# Designing a minibinder against a DUF2267 domain-containing protein

The target is a DUF2267 domain-containing protein from Phyllobacteriaceae.

Target sequence: MGHISHTSFADFTHAGQQAQQWVKELAKDLCWSEPSACRLLRSVLHTVRDWLSQAEMADLSAQLPVLIRGMYFEGWTPSEPAHERTKRDFVISVRNSFGYDEEIDFDVAINAVFKLLERHISHGEIVQLRNSMKKSLRKLWPVD

Starting binder sequence: MTPLERELADFDKHWSKFRRLASRISREGDTVSGKTLSEMNAELDRKFNDMVEARDRFIAQLKKDAAQ

Here is the predicted structure of the unmutated complex.
């Protein structure tokens, strides 16, 4: 992703720069490496995706940069949204997807991803996504 | 196979092909000839466009299913 010939991929270069901006912002916010931040972003987006209805999932995807959107859909299978979607369930799902690391506070990490989304996604979409989640999970996603 | 499952499988295929080539360019781009890199980058453009088209068909099917 970081190497591009001088004369190829004007559109791909732009898509790559957008995705890199999100990853660099997240890495900076967490003081993590960019590869680890990217892996976290993937894990959180997959968990959010899996908790949304098909209509909500499609709506969120429309606000993601092209390469982030591709990553967002990777591995998805049609299924019914989970019935019991507590904050604990969300954190466990993210940790299982990301990989265990006892030094990581996943509550803090997930909050950083939600703040990243808040900076880049329309307020109306954030409100809609937040309303799709259980009350306990909403603490990770500040409206204000 | 439902239409949604068919479009998802097609997107997954094109996404995987695109990612694999992007990863290969990242690993080998500094060691191949300029001509070879140019050919790899042209192929990456094609795979990117194919992936975008497959993604758009998949999203259209998602919205169609959600409206019913």
């Amino acid at each position: 992703m970081g190497h591009i010939s001088h004369t190829s991929f004007a559109d791909f270069t732009h898509a790559g720069q957008q995705a890199q901006q999100w990853v660099k912002e997240l890495a900076k916010d967490l003081c993590w490496s960019e590869p680890s931040a990217c892996r976290l972003l993937r894990s959180v987006l997959h968990t959010v995706r899996d908790w949304l209805s098909q209509a909500e999932m499609a709506d969120l995807s429309a606000q993601l940069p092209v390469l982030i959107r591709g990553m967002y859909f990777e591995g998805w299978t049609p299924s019914e949204p989970a019935h019991e979607r507590t904050k604990r369930d969300f954190v466990i799902s993210v940790r299982n997807s990301f990989g265990y690391d006892e030094e990581i506070d996943f509550d803090v990490a997930i909050n950083a991803v939600f703040k990243l989304l808040e900076r880049h996604i329309s307020h109306g979409e954030i409100v809609q996504l937040r309303n799709s989640m259980k009350k306990s999970l909403r603490k990770l996603w500040p409206v204000d | 196979m439902t239409p949604l499952e068919r479009e998802l499988a097609d997107f997954d295929k094109h996404w995987s092909k695109f990612r694999r080539l992007a990863s290969r360019i990242s690993r080998e781009g500094d060691t191949v000839s300029g001509k070879t890199l140019s050919e790899m980058n042209a192929e990456l453009d094609r795979k990117f466009n194919d992936m975008v088209e497959a993604r758009d068909r998949f999203i259209a099917q998602l919205k169609k299913d959600a409206a019913q």

All structures and outcomes here come from comparing computer predictions, and none is measured.

## The middle of helix 2

Q: Should I worry about making N41→L and D45→Q in the starting binder?

A: No, predicted binding stays about the same, and the starting design remains the baseline. Both positions on helix 2 originally just graze target F9, with D45 also brushing F12. L41 finds no lasting partner, while Q45 rests against F9 and hydrogen-bonds to the backbone of target S8. Binder L8 loses contact with target P78.

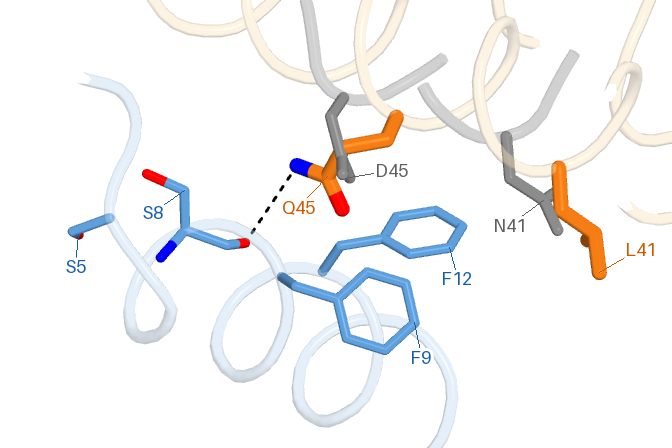
N41→L and D45→Q near target S8, F9 and F12, with old side chains gray, new ones orange and target residues blue. Here and below, any dashes link polar atoms that lie close in one sampled model; the text follows the consensus of the predictions, so the two can differ.

Q: Would you keep V52→Y or drop it?

A: Drop it; predicted binding suffers badly. V52, on helix 2, only brushes target V66, and with tyrosine there the binder has no reliable placement. There may be too little room for a large ring.

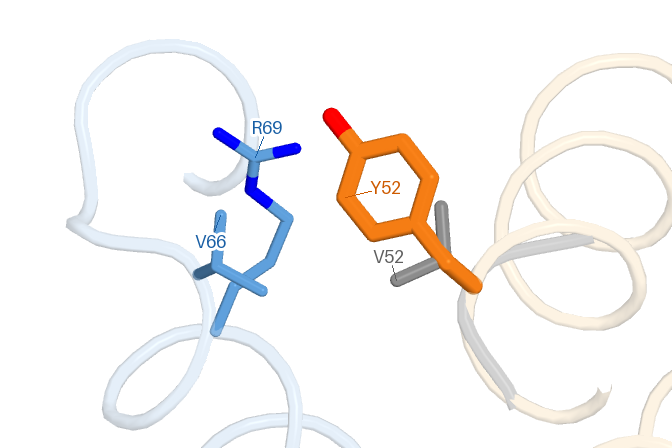
V52→Y laid onto the baseline's pose, beside target V66 and R69.

## Around target F73, W76 and F9

Q: Would ordering L8→Y with F58→Y give me a better binder?

A: No, it is predicted to be much worse. L8, on helix 1, lies against target W76 and P78, and F58, on helix 2, against F73 and W76. The variant cannot be docked with confidence. Added bulk and hydroxyl groups may suit this nonpolar surface poorly, but either mutation could be responsible.

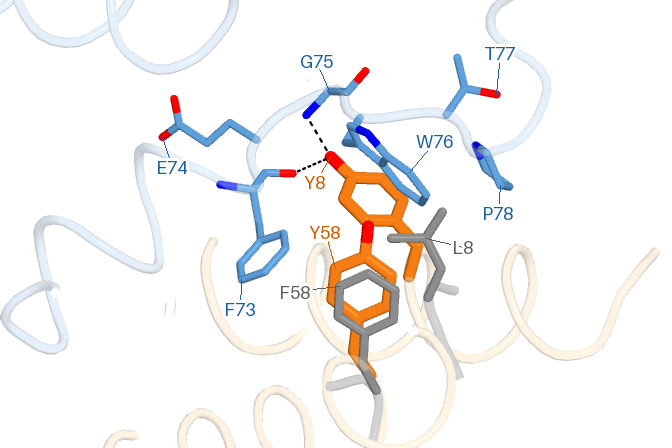
L8→Y and F58→Y near target F73, W76 and P78.

Q: Does I59→A improve or worsen binding?

A: It worsens predicted binding. I59 rests on target F73 from helix 2, and the alanine design's position is uncertain. A lone methyl group is probably too short to cover the ring.

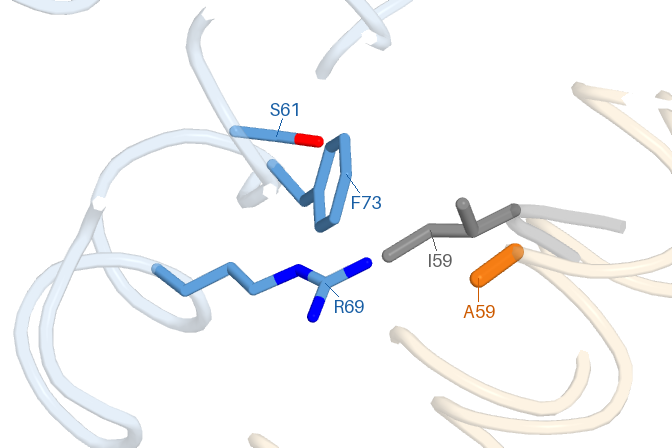
I59→A near target S61, R69 and F73.

Q: Is combining D45→F and L62→N a cause for concern?

A: Yes, binding is predicted to fall sharply. D45 skims target F9 and F12, while L62, further along helix 2, nestles against target Q54, M57 and A58. No dependable complex emerges. Replacing that leucine with a polar amide is a plausible cause, though the new phenylalanine could also be to blame.

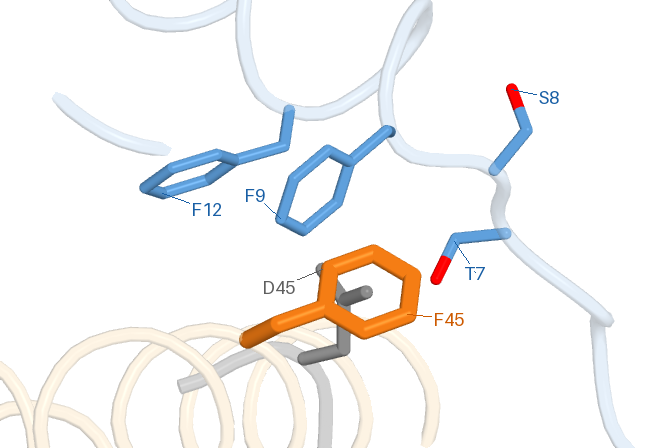
D45→F near target S8, F9 and F12.

Q: Is D12→S with D45→Q one to keep or to drop?

A: Keep it; predicted binding improves, and both mutations enter the baseline. D12, on helix 1, grazes target F73 and G75, whereas S12 has no lasting contact. Q45 again meets target F9 and hydrogen-bonds to the S8 backbone, and binder L8 again loses target P78. Glutamine's longer reach may help, but it made the same contacts in the neutral design with N41→L, so neither mutation can be credited alone.

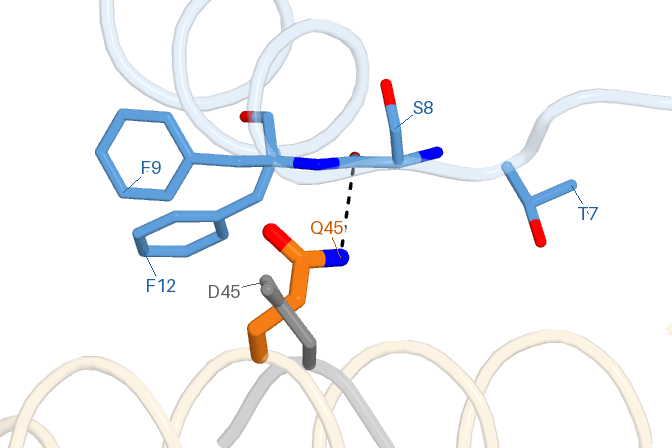
D45→Q near target T7, S8, F9 and F12.

## Helix 1 and binder position 48

Q: If I order F11→L, do I get a better binder than I have now?

A: No, the prediction is for a far weaker one, with no trustworthy pose. F11, on helix 1, lies over target G70 and F73. Glycine has no side chain and leaves an open surface, which a flat ring probably covers better than a branched leucine.

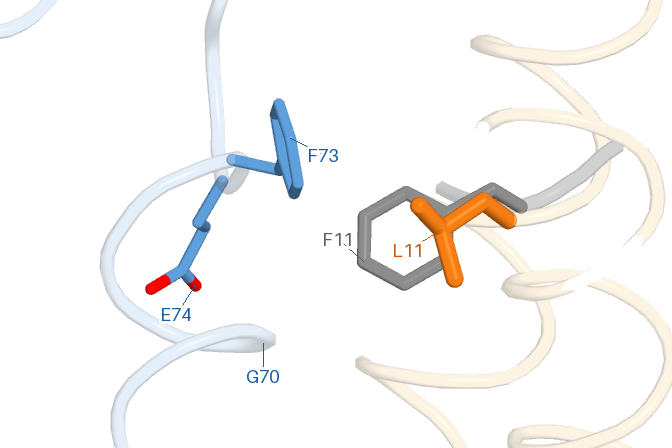
F11→L near target G70, F73 and E74.

Q: Can you tell me whether S23→G helps or hurts binding?

A: Neither; it looks neutral in the prediction, so the baseline keeps serine. Neither residue at this helix 1 position makes lasting contact with the target.

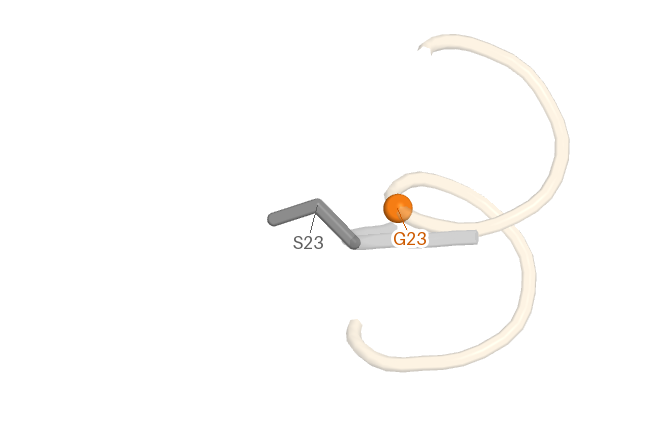
S23→G, with no target residue close enough to draw.

Q: Need I worry about F48→V?

A: Yes, predicted binding drops steeply. F48 reaches from helix 2 into a nonpolar patch formed by target F12, A15, V66 and L67. With valine the binder has no clear placement, probably because so short a side chain cannot span the patch.

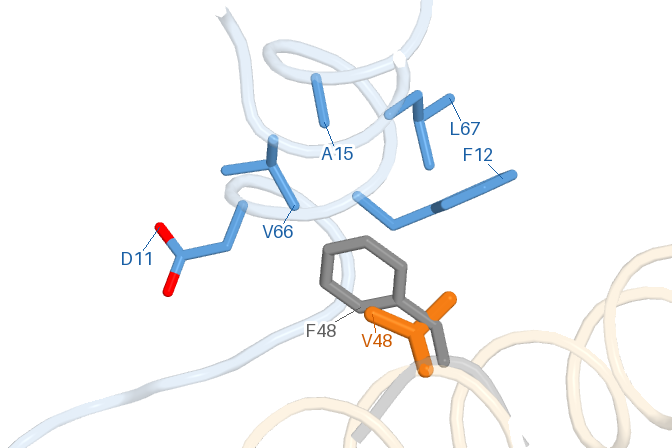
F48→V laid onto the baseline's pose, near target F12, A15, V66 and L67.

Q: Would you hold on to F11→N with F48→I, or let it go?

A: Let it go; modelled binding is much poorer, and the pose is unreliable. The design removes both the ring over target G70 and F73 and the ring facing target F12, A15, V66 and L67. Each position has already fared badly with a smaller residue, so both mutations may contribute.

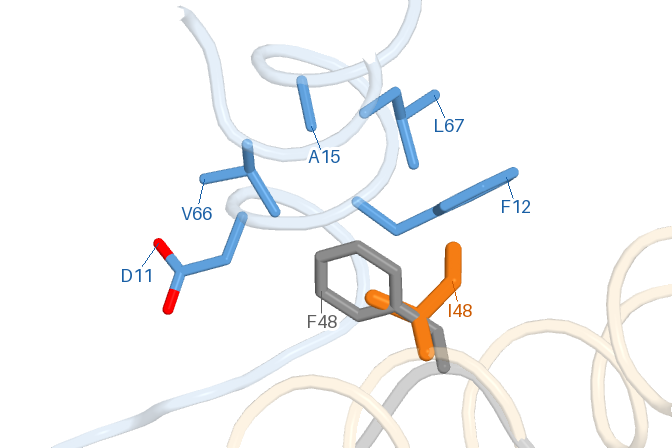
F48→I laid onto the baseline's pose, near target F12, A15, V66 and L67.

## The large nonpolar side chains of both helices

Q: Would F58→M be a better binder to order?

A: No, it is predicted to bind far less well. F58 touches both target F73 and W76, but methionine keeps only F73. Binder L4 and L8 gain contact with target P78, while binder K63 loses target A58. A flexible chain seems a poor substitute for a ring that bridges the target's aromatic residues.

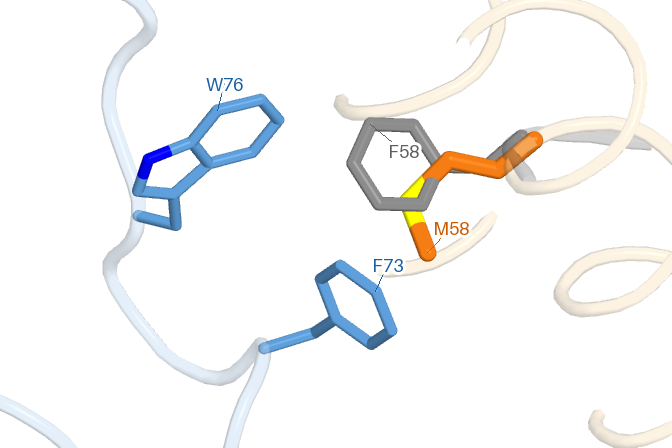
F58→M beside target F73 and W76.

Q: Does L62→I strengthen or weaken binding?

A: It weakens predicted binding. In the baseline, L62 fits among target Q54, M57, A58, F73 and W76, and isoleucine loses A58 and W76. Binder F11 also loses target G70 and binder A66 loses target Q54, although binder L4 gains target P78. Leucine and isoleucine are the same size, so branching nearer the backbone probably spoils the fit.

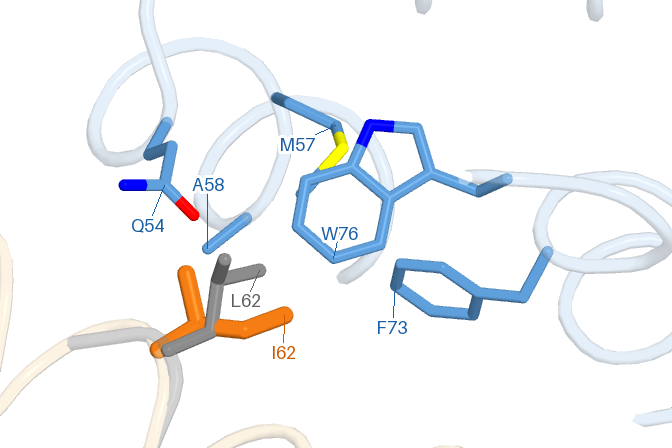
L62→I among target Q54, M57, A58, F73 and W76.

Q: Should W15→Y with F58→V give me pause?

A: Yes, a large loss of binding is predicted. W15, on helix 1, covers target L67, G70, M71 and E74, and the smaller tyrosine gives up L67. V58 no longer holds target F73 or W76.

The binder also shifts. Its E5 now meets target Q54 and W76, and its L8 meets F73, while its L4, I59 and L62 lose target W76, F73 and Q54 respectively. The effects of the two mutations cannot be separated.

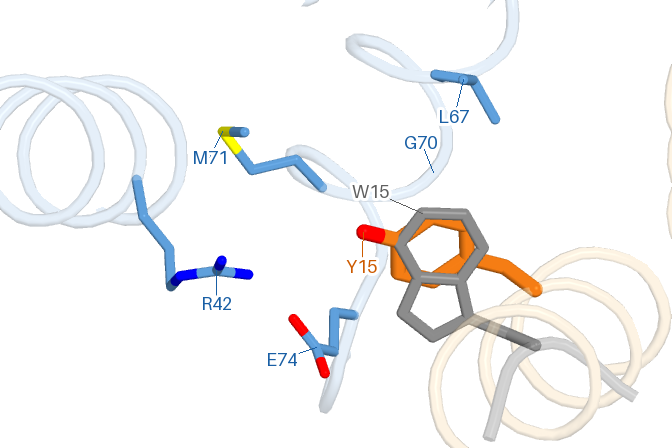
W15→Y near target L67, G70, M71 and E74.

Q: Would you keep or discard W15→I?

A: Discard it; predicted binding falls a long way, and no convincing pose is found. Tryptophan's broad double ring spreads from target L67 across G70 and M71 to E74, a stretch that isoleucine is probably too small to cover.

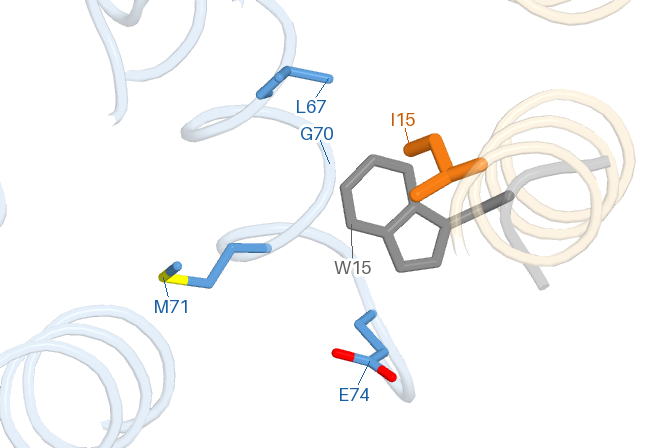
W15→I near target L67, G70, M71 and E74.

Q: Would ordering F48→S improve on the baseline?

A: No, it is expected to bind much more weakly, and its placement is uncertain. Small, polar serine probably leaves target F12, A15, V66 and L67 uncovered. Since nonpolar valine also fares badly here, size seems to matter as well as hydrophobicity.

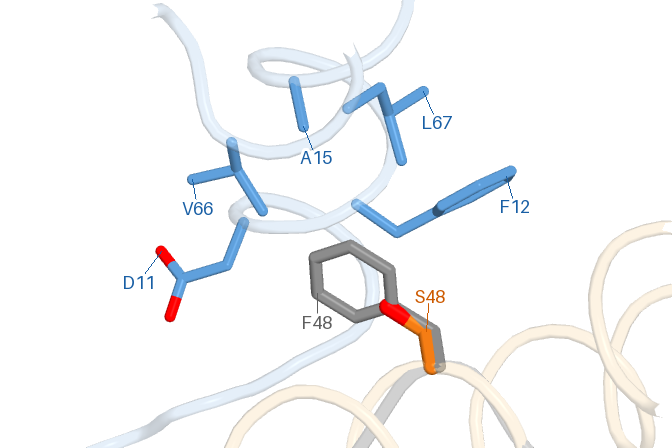
F48→S laid onto the baseline's pose, near target F12, A15, V66 and L67.

## Charged positions and the F73 surface

Q: Can you tell me whether K17→R improves or worsens binding to the target?

A: It improves predicted binding, and R17 joins the baseline. Neither lysine nor arginine at this helix 1 position keeps in touch with the target, so the contacts do not explain the gain.

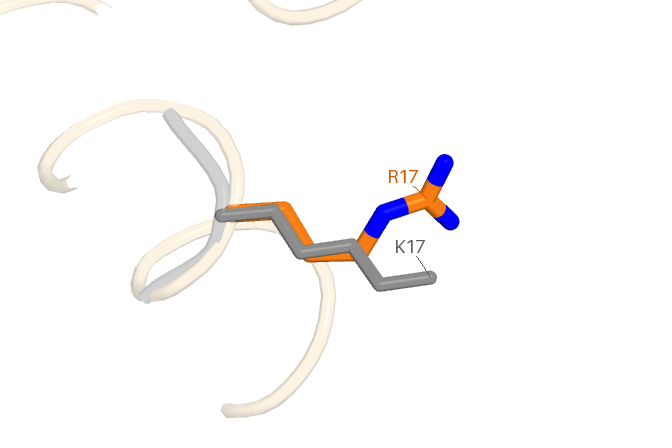
K17→R, with no target residue close enough to draw.

Q: With R17 in place, should I be wary of F58→M?

A: Yes, predicted binding is again far weaker. Methionine once more keeps target F73 and loses W76. Binder L8 gains target P78, and binder R19 comes close to the similarly charged target R42. The repeated loss of W76 supports the idea that position 58 needs to reach both rings.

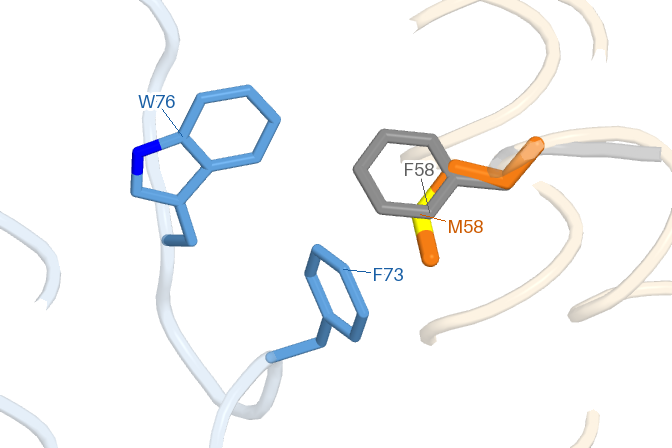
F58→M beside target F73 and W76.

Q: Does R19→M with Q45→N stay or go?

A: It goes; predicted binding suffers heavily. R19, on helix 1, forms a salt bridge with target E74, whereas uncharged methionine makes no lasting contact. Q45 lies against target S8 and F9 and hydrogen-bonds to their backbone, but the shorter asparagine only rests against F9. Binder F48 also loses target L67. Either mutation, or both, could account for the drop.

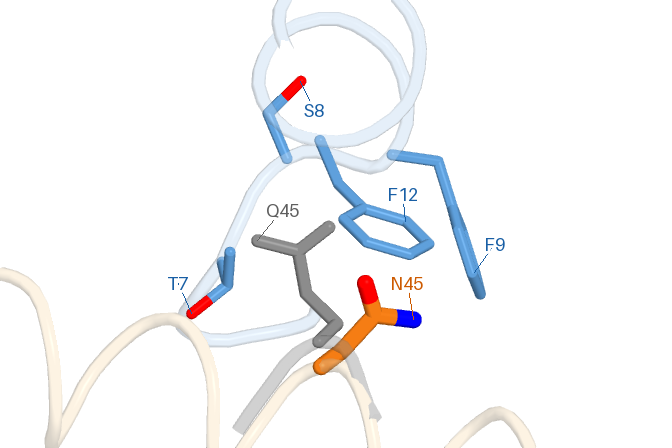
Q45→N near target T7, S8, F9 and F12.

Q: Would ordering R55→L give me a better binder?

A: Yes, it is predicted to be far better, and it becomes the baseline. R55, on helix 2, presses against target R69, placing positive charges together. Leucine keeps that contact and adds target F73. Binder I59 now reaches R69 too, while binder Q45 loses its packing against target F9. The gain probably comes from removing the repulsion and extending the nonpolar surface.

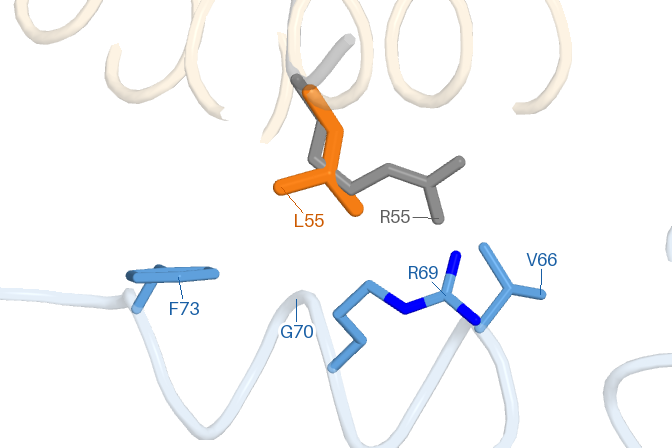
R55→L near target V66, R69, G70 and F73.

## What this target wants from a binder

The best design carries D12→S, K17→R, D45→Q and R55→L. It has a confidently modelled interface and is predicted to bind far better than the start.

Final binder sequence: MTPLERELADFSKHWSRFRRLASRISREGDTVSGKTLSEMNAELQRKFNDMVEALDRFIAQLKKDAAQ

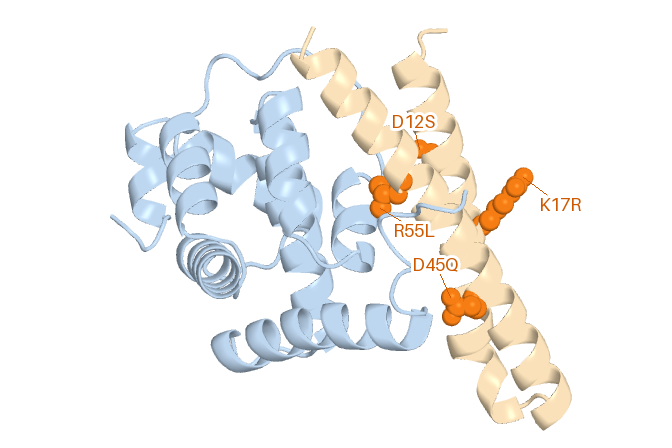
The final complex, with the target pale blue, the binder pale orange and side chains that differ from the start as orange spheres.

The predictions favor a broad nonpolar face built around aromatic rings. Binder F11 covers target G70 and F73. Binder W15 covers target G70, M71 and E74, and now also hydrogen-bonds to E74. Binder F48 fills the patch at target F12, A15, V66 and L67, and binder F58 bridges target F73 and W76. Binder F18 and L44 add contact with target F12, and binder L4 and L8 with target W76, though none of these is varied alone.

Aliphatic side chains complete the face. The predictions favor leucine at binder position 55 and isoleucine at 59, both against target R69 and F73, and leucine at 62, among target Q54, M57, A58, F73 and W76.

The evidence at the polar edge is less certain. Binder Q45 ends up hydrogen-bonded to the backbone of target F12, but is never tested alone. Binder R19 is worth keeping cautiously, although its salt bridge is absent from the final model. Binder S12 and R17 accompany predicted gains without an evident contact.

The predictions argue against smaller residues in place of the binder's rings at 11, 15, 48 and 58, as well as alanine at 59, isoleucine at 62, a bulky ring at 52, and a positive charge at 55 facing target R69.